Design review of a nanobody against a bacterial class I SAM-dependent methyltransferase

Target sequence: MNYYQNFNSTILDLVEESAVNFCEFGCGAGSLAQAVKKKIPHARYTGVDIAAEPLAQARHVLDNSILLNLDACPRWDENPQLLASRPSEGFDCIVFGDVLEHLYEPEKSVDQAAHWLRPGGCLIASVPNVQHW

Starting nanobody: QVQLVQSGGGLVQAGGSLRLSCAASVRLSSIVVIGWYRQAPGKQRELVADIDSDGDTKYADSGKGRFTISRDNAKNTVYLQMNRLKPEDTAVYYCHAYYDGEDVREAWGQGTQVTVSS

In silico complex, binder last:
């Protein structure tokens, strides 16, 4: 069973079809972005990752692709690319895909995400299944 | 450390053309993505166009159909051809590149002013 196919299906069930603006931290090669855009073709999807090669692959489905180490970016509004990707009213959905467990102070990233969500926006986080393959 | 040296730019009347150049201090094949961003006064920095090591391109909507990104591997240089320029294209244009590493490895060029007069 493919971990990302199960996670993507669960996320898709949670996402309202009226959602437009998405941001995913830990987007990898963009599998969730691809799934979201298949369900919501008008979605605007920002993807953030520390790994350059997966992010380059994701460029084809992302509206904004941002190479960023969250631990090195204590204030999101100080990264020009991240700030430029923010919709004026905030994101409809922010996803932390297998990234929070790697941060020194994940609660600070979650707090900033809450400020970057539109009112009523949705915050989703995942952790990897590290048990068996 | 990768250095990006920009050339081109300047003042042009609406409808005119400019070509921006960005020369990398390393071979382009070692760069994952290279391209241009721009920042107009009072605006956020935005993607204009980029190209990956396989030659695959991405264009922002604002310049689509008017701008063309290309590369010359022998000169380690990427070009942005900008045609049918409009006053709203006025901005500082920055070359940007990123490549793999344990930490984020990226480089920005020094910036070049493009001014389009009506």
């Amino acid at each position: 069973m493919n971990y990302y196919q199960n996670f993507n299906s669960t996320i898709l069930d949670l996402v309202e079809e009226s959602a437009v603006n998405f941001c995913e931290f830990g987007c990898g090669a963009g599998s969730l972005a691809q799934a979201v855009k298949k369900k919501i073709p008008h979605a605007r999807y920002t993807g953030v990752d520390i790994a350059a090669e997966p992010l380059a692959q994701a460029r084809h489905v992302l509206d904004n692709s941002i190479l960023l180490n969250l631990d090195a970016c204590p204030r999101w509004d100080e990264n020009p690319q991240l700030l430029a990707s923010r919709p004026s009213e905030g994101f409809d959905c922010i996803v932390f895909g297998d990234v929070l467990e790697h941060l020194y102070e994940p609660e600070k990233s979650v707090d900033q995400a809450a400020h970057w969500l539109r009112p009523g926006g949705c915050l989703i986080a995942s952790v990897p299944n590290v048990q068996h393959w | 450390q990768v250095q990006l040296v920009q050339s081109g730019g300047g003042l042009v009347q609406a409808g005119g053309s400019l070509r921006l150049s960005c020369a990398a201090s390393v071979r382009l094949s070692s760069i994952v993505v290279i391209g241009w961003y721009r920042q107009a006064p009072g605006k956020q920095r935005e993607l204009v166009a980029d190209i990956d090591s396989d030659g695959d391109t991405k264009y922002a909507d604002s310049g689509k159909g008017r701008f063309t990104i290309s590369r010359d591997n022998a000169k380690n240089t990427v070009y942005l051809q900008m045609n049918r320029l409009k006053p709203e294209d006025t901005a500082v244009y920055y070359c940007h590149a990123y490549y793999d590493g344990e930490d984020v490895r990226e480089a920005w060029g020094q910036g070049t002013q493009v001014t389009v007069s009506s």

The site combines a helical stretch of the target, from A52 to H60, with a strand bearing L67 and a second helical patch around Q81. The nanobody's CDR1 lies against the first stretch, CDR2 surrounds target R59, CDR3 covers target A52 and L67, and the framework meets the Q81 patch. Residues are numbered sequentially along each chain, without an antibody numbering scheme. Every structure and effect described here is computed rather than measured.

The first variant carries D103G in CDR3, where the aspartate only grazes target N69. With this swap, affinity will probably increase, and the variant becomes the current lead. The glycine makes no lasting contact, so any benefit may come from a more flexible loop or the loss of a negative charge.

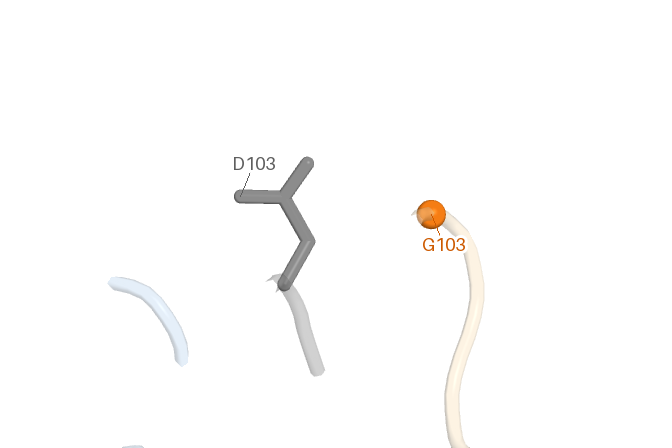
D103G, with the old binder laid onto the new pose, in the close-up colours of gray for old, orange for new and blue for target residues, none of which is near enough to draw here. In every panel, a dashed line is a polar contact in that particular model; the description keeps to bonds found in a majority of the models.

Next is R105Q in CDR3. The arginine hydrogen-bonds to the backbone of target I50 and rests against I50 and L67. The resulting nanobody is predicted to bind more loosely than the current lead. Glutamine only brushes L67, and although binder V104 settles against the target, binder Y98 loses target L55 and binder D100 loses its hydrogen bond to the target A52 backbone. The shorter side chain seems to let the loop shift.

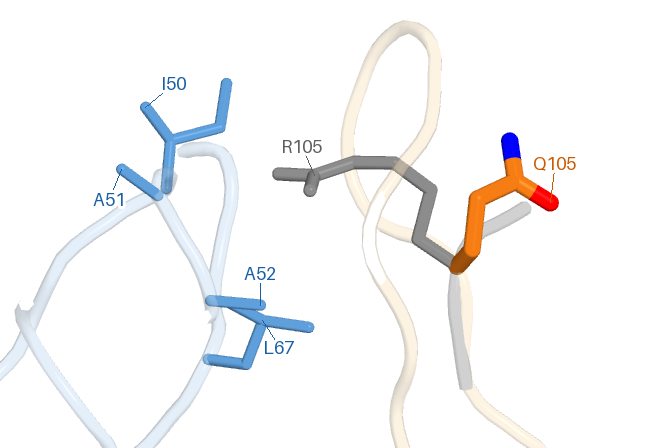
R105Q beside target I50, A51, A52 and L67.

Another variant combines G55S in CDR2 with V104A and R105Q. In the current lead, neither G55 nor V104 holds a steady contact, while R105 grips target I50 and L67. Together these swaps likely make a tighter binder, and all are carried forward. S55 stays clear of the target and Q105 skims L67, but A104 nestles against target I50, L67, L68 and N69. A small side chain may let the loop sit closer. R105Q fared worse alone, so its companions presumably compensate, though their shares cannot be separated.

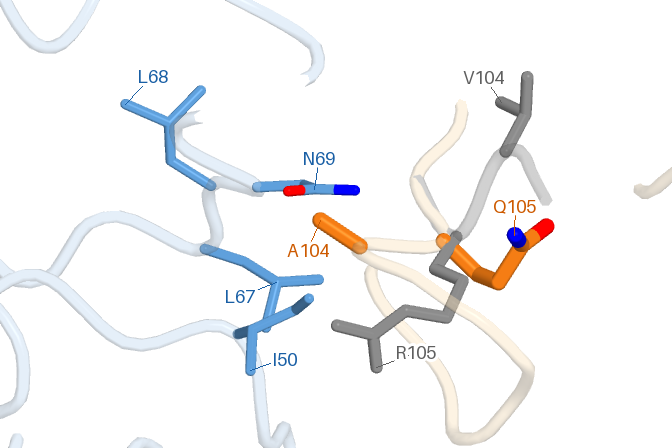
V104A and R105Q near target I50, L67, L68 and N69, with the old binder laid onto the new pose.

K58V, D100G and G103Y come together. Binder K58 hydrogen-bonds to the backbone of target R59 and L62, D100 sits near the like-charged target E53, and G103 grazes target I50 and N69. According to the model, the combination greatly decreases binding. V58 still touches R59 but cannot make the lysine's hydrogen bonds, while G100 and Y103 contact the target only lightly. The lost bonds are a plausible cause, but no swap is isolated.

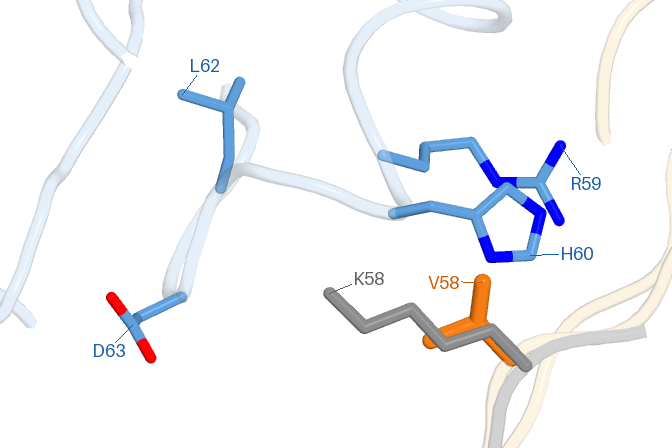
K58V beside target R59, H60, L62 and D63.

The next set is I51G, D100G and E106R. Binder I51 brushes target R59, D100 lies near target E53, and E106 skims target L67 and Q81. With these swaps, affinity will probably fall steeply. The model cannot place the nanobody reliably, leaving no contacts to interpret. The added glycines could loosen the fold or its loops, but that is conjecture.

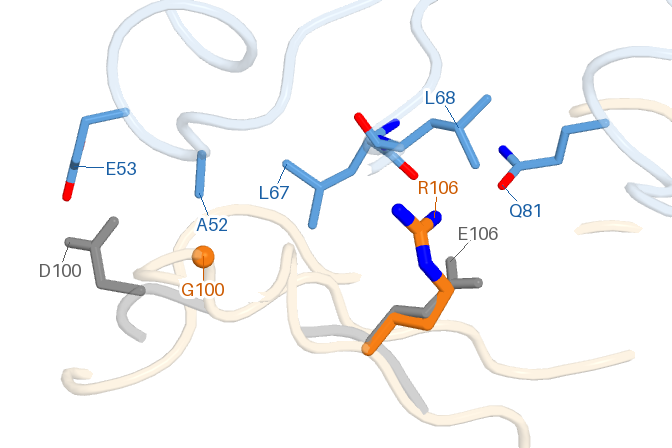
E106R and D100G near target A52, E53, L67, L68 and Q81, with the variant laid onto the earlier pose.

Y99W replaces a CDR3 tyrosine that has only a glancing contact with target A52. The result is a predicted tighter binder, which becomes the current lead. Tryptophan itself just brushes A52 and L67. Elsewhere, binder R45 gains contact with target P80 and binder D56 forms a salt bridge to target R59, while binder D50 loses some packing there. The larger ring may act indirectly by adjusting how the nanobody sits.

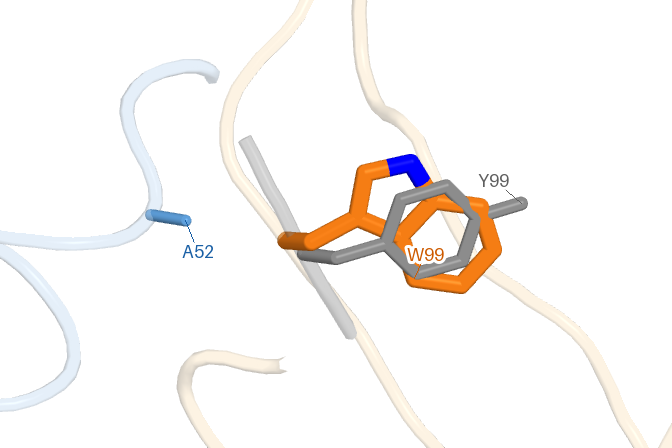
Y99W beside target A52.

Y98W makes the same exchange one position earlier, where tyrosine lies on target A52, L55 and L67. This likely makes the nanobody a looser binder than the current lead. Tryptophan keeps L55 and L67 but trades A52 for S65, and the salt bridge from binder D56 to target R59 disappears. This hydrophobic patch appears to fit the smaller ring better.

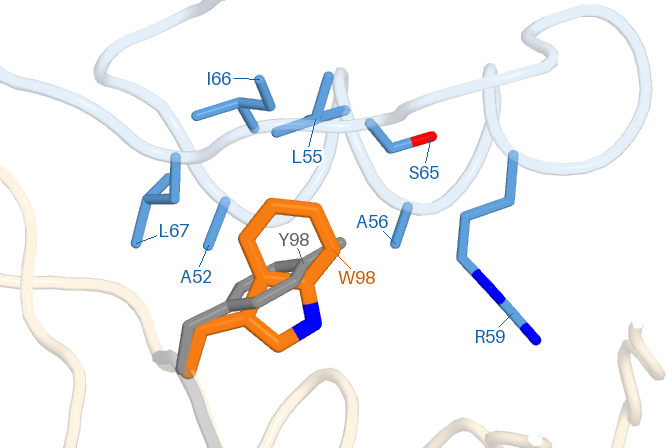
Y98W among target A52, L55, A56, R59, S65, I66 and L67.

V32M, D56S and G103Q are tried together. Binder V32, in CDR1, rests on target A52 and E53. D56 bonds to target R59 and H60, and G103 makes only faint contact. The model has this set decreasing binding. Methionine extends to target A56, and Q103 holds no steady contact. Serine keeps the hydrogen bonds but gives up the salt bridge and the packing against H60, which may contribute to the decline, as may the lost bond from binder D100 to the target A52 backbone.

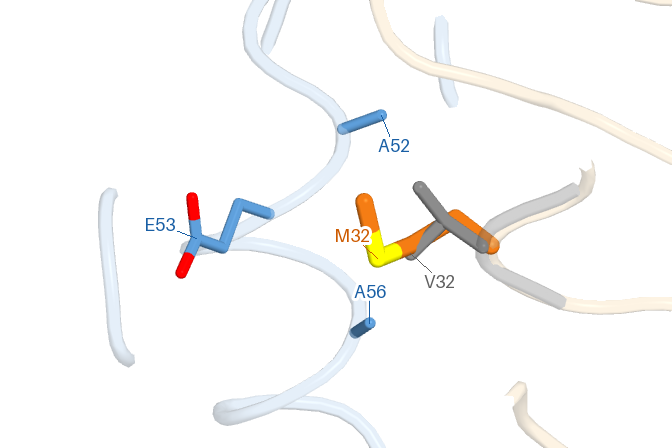
V32M beside target A52, E53 and A56.

V32I changes only that valine on target A52 and E53. Affinity will probably stay about the same, and the current lead is kept. Isoleucine touches the same residues, suggesting that its extra carbon is tolerated but adds little. Binder D100 again loses its backbone hydrogen bond, here without evident cost.

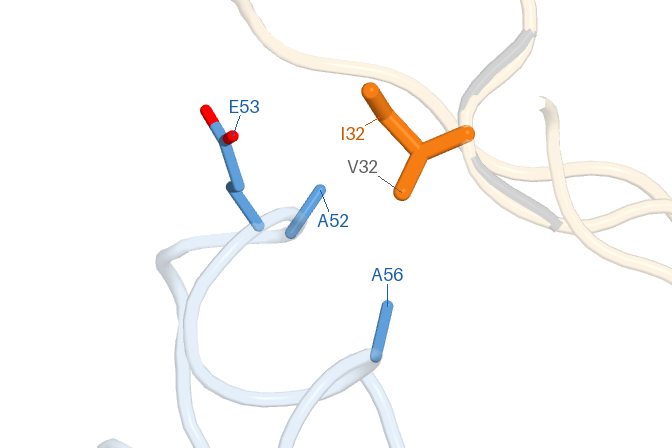
V32I beside target A52, E53 and A56.

Y98D puts an acid in place of the ring covering target A52, L55 and L67. The resulting nanobody is predicted to bind far more loosely, and no dependable pose emerges. A short, charged side chain is presumably a poor partner for these nonpolar residues.

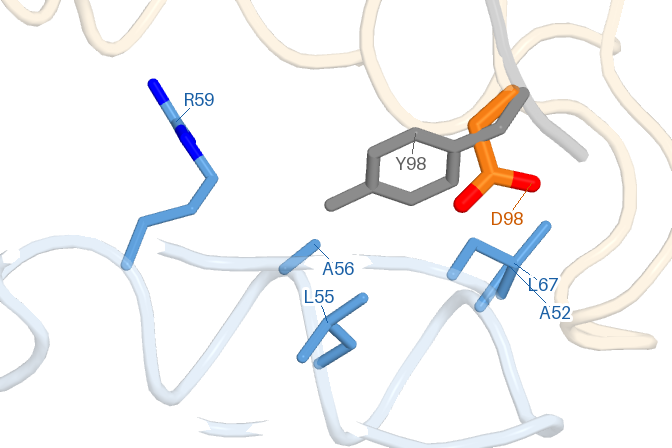
Y98D near target A52, L55, A56, R59 and L67, with the variant laid onto the earlier pose.

Y98W returns alongside W99Y and A104V. Before the swaps, binder Y98 covers its hydrophobic patch, W99 brushes target A52 and L67, and A104 lies along target L67 to N69. The set likely makes a looser binder. W98 again leaves A52, Y99 has no steady contact, and V104 adds target I50, while the binder's R45 contact and D56 salt bridge are lost. Restoring the starting residues at 99 and 104 evidently does not rescue Y98W.

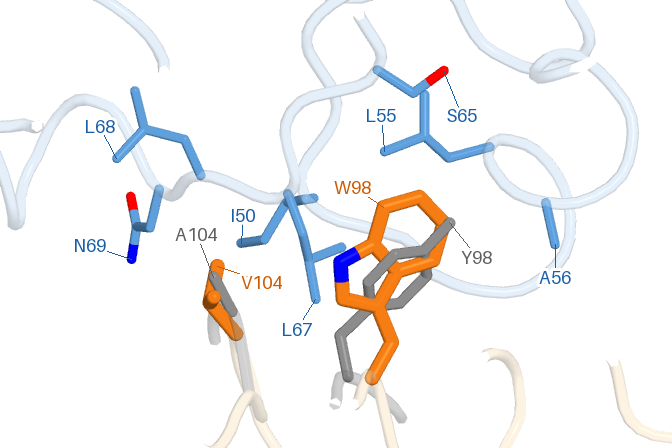
Y98W and A104V among target I50, L55, A56, S65, L67, L68 and N69.

Y98E offers a longer acid where tyrosine meets target A52, L55 and L67. According to the model, it sharply decreases binding. Of those contacts glutamate retains only L67, and binder R45 leaves target P80. As with aspartate, the likely cost is lost nonpolar cover and a charge on a greasy surface.

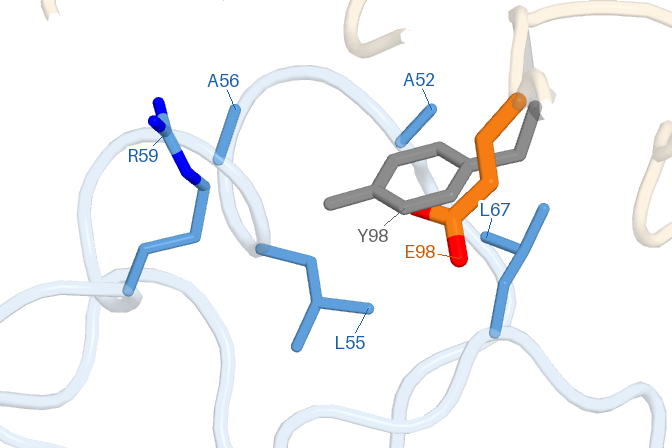
Y98E among target A52, L55, A56, R59 and L67.

D52Y replaces a CDR2 aspartate that forms a salt bridge with target R59. With this swap, affinity will probably drop a long way. The model finds no convincing placement, so the cause is uncertain, but a bulky ring may crowd the binder residues gathered around the arginine.

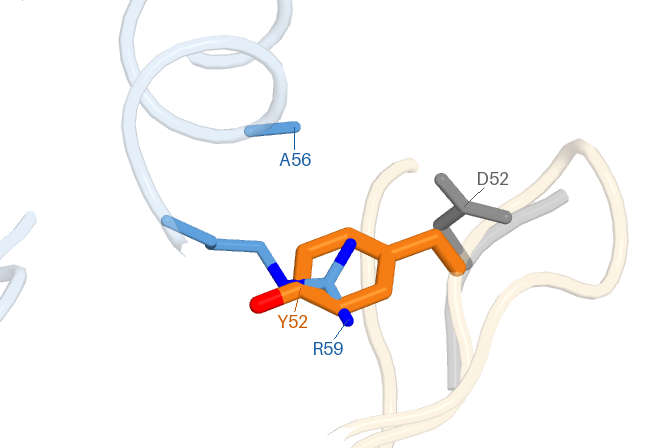
D52Y near target A56 and R59, with the variant laid onto the earlier pose.

D100L concerns the binder aspartate that, in the current lead, touches target A52 and hydrogen-bonds to its backbone while lying near the acidic target E53. The predicted result is a much looser binder. Leucine only grazes E53, and binder V32, Y37 and R45 each lose packing. Since other variants lose the hydrogen bond at less cost, leucine's nonpolar bulk may also be displacing the nanobody, outweighing any relief from charge repulsion.

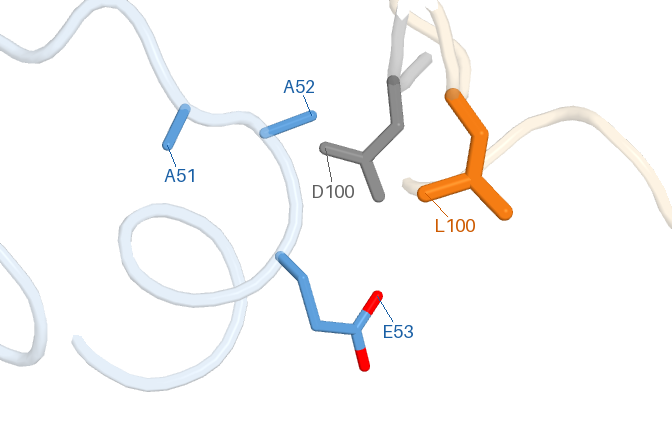
D100L beside target A51, A52 and E53.

D52N exchanges the binder aspartate paired with target R59 for its neutral counterpart. This likely makes binding neither tighter nor looser, and the current lead stands. Asparagine has only a light contact with R59. Taken with D52Y, this suggests that size matters more than charge here, perhaps because binder D50 and D56 can still pair with the arginine.

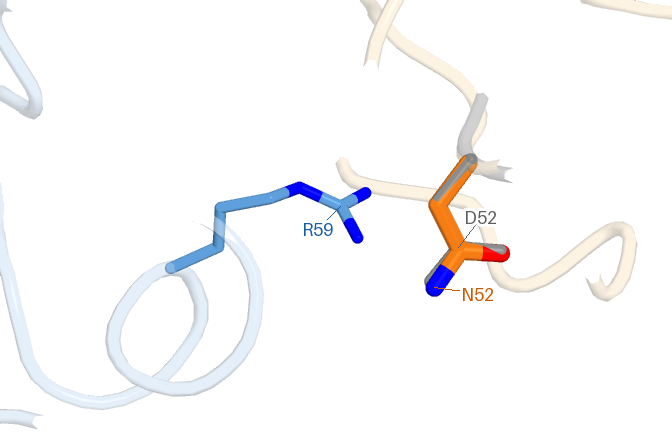
D52N beside target R59.

The best design overall is the Y99W variant, which also carries G55S, D103G, V104A and R105Q. It has a confidently modelled interface and is predicted to bind far better than the starting nanobody.

Final sequence: QVQLVQSGGGLVQAGGSLRLSCAASVRLSSIVVIGWYRQAPGKQRELVADIDSDSDTKYADSGKGRFTISRDNAKNTVYLQMNRLKPEDTAVYYCHAYWDGEGAQEAWGQGTQVTVSS

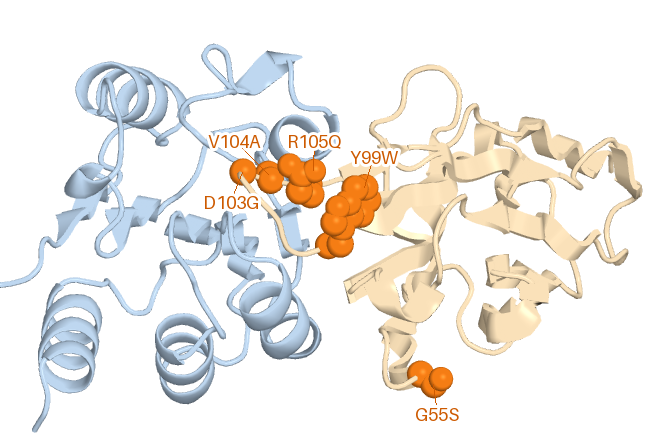
The final complex, with the target pale blue, the binder pale orange and side chains that differ from the start as orange spheres.

For this target, the predictions favor tyrosine at binder position 98, covering target A52, L55 and L67. Tryptophan does worse there, and acids far worse. Around target R59 and H60 they favor compact polar residues in CDR2: binder D50 and D56 supply salt bridges, and position 52 accepts aspartate or asparagine but not tyrosine. Binder K58 is worth keeping for its backbone hydrogen bonds, although it and D56 were changed only in combinations.

In CDR3, the predictions favor tryptophan at 99, glycine at 103 and aspartate rather than leucine at 100, despite the nearby target E53. A104 fits along the target's L67 strand, but its support comes from combined swaps, and R105Q is best avoided on its own. Valine or isoleucine serves at binder position 32. The contacts of binder V33 with target A56 and R59, and of framework Y37, Q44, R45 and W108 with the Q81 patch, complete the modelled interface and remain untested.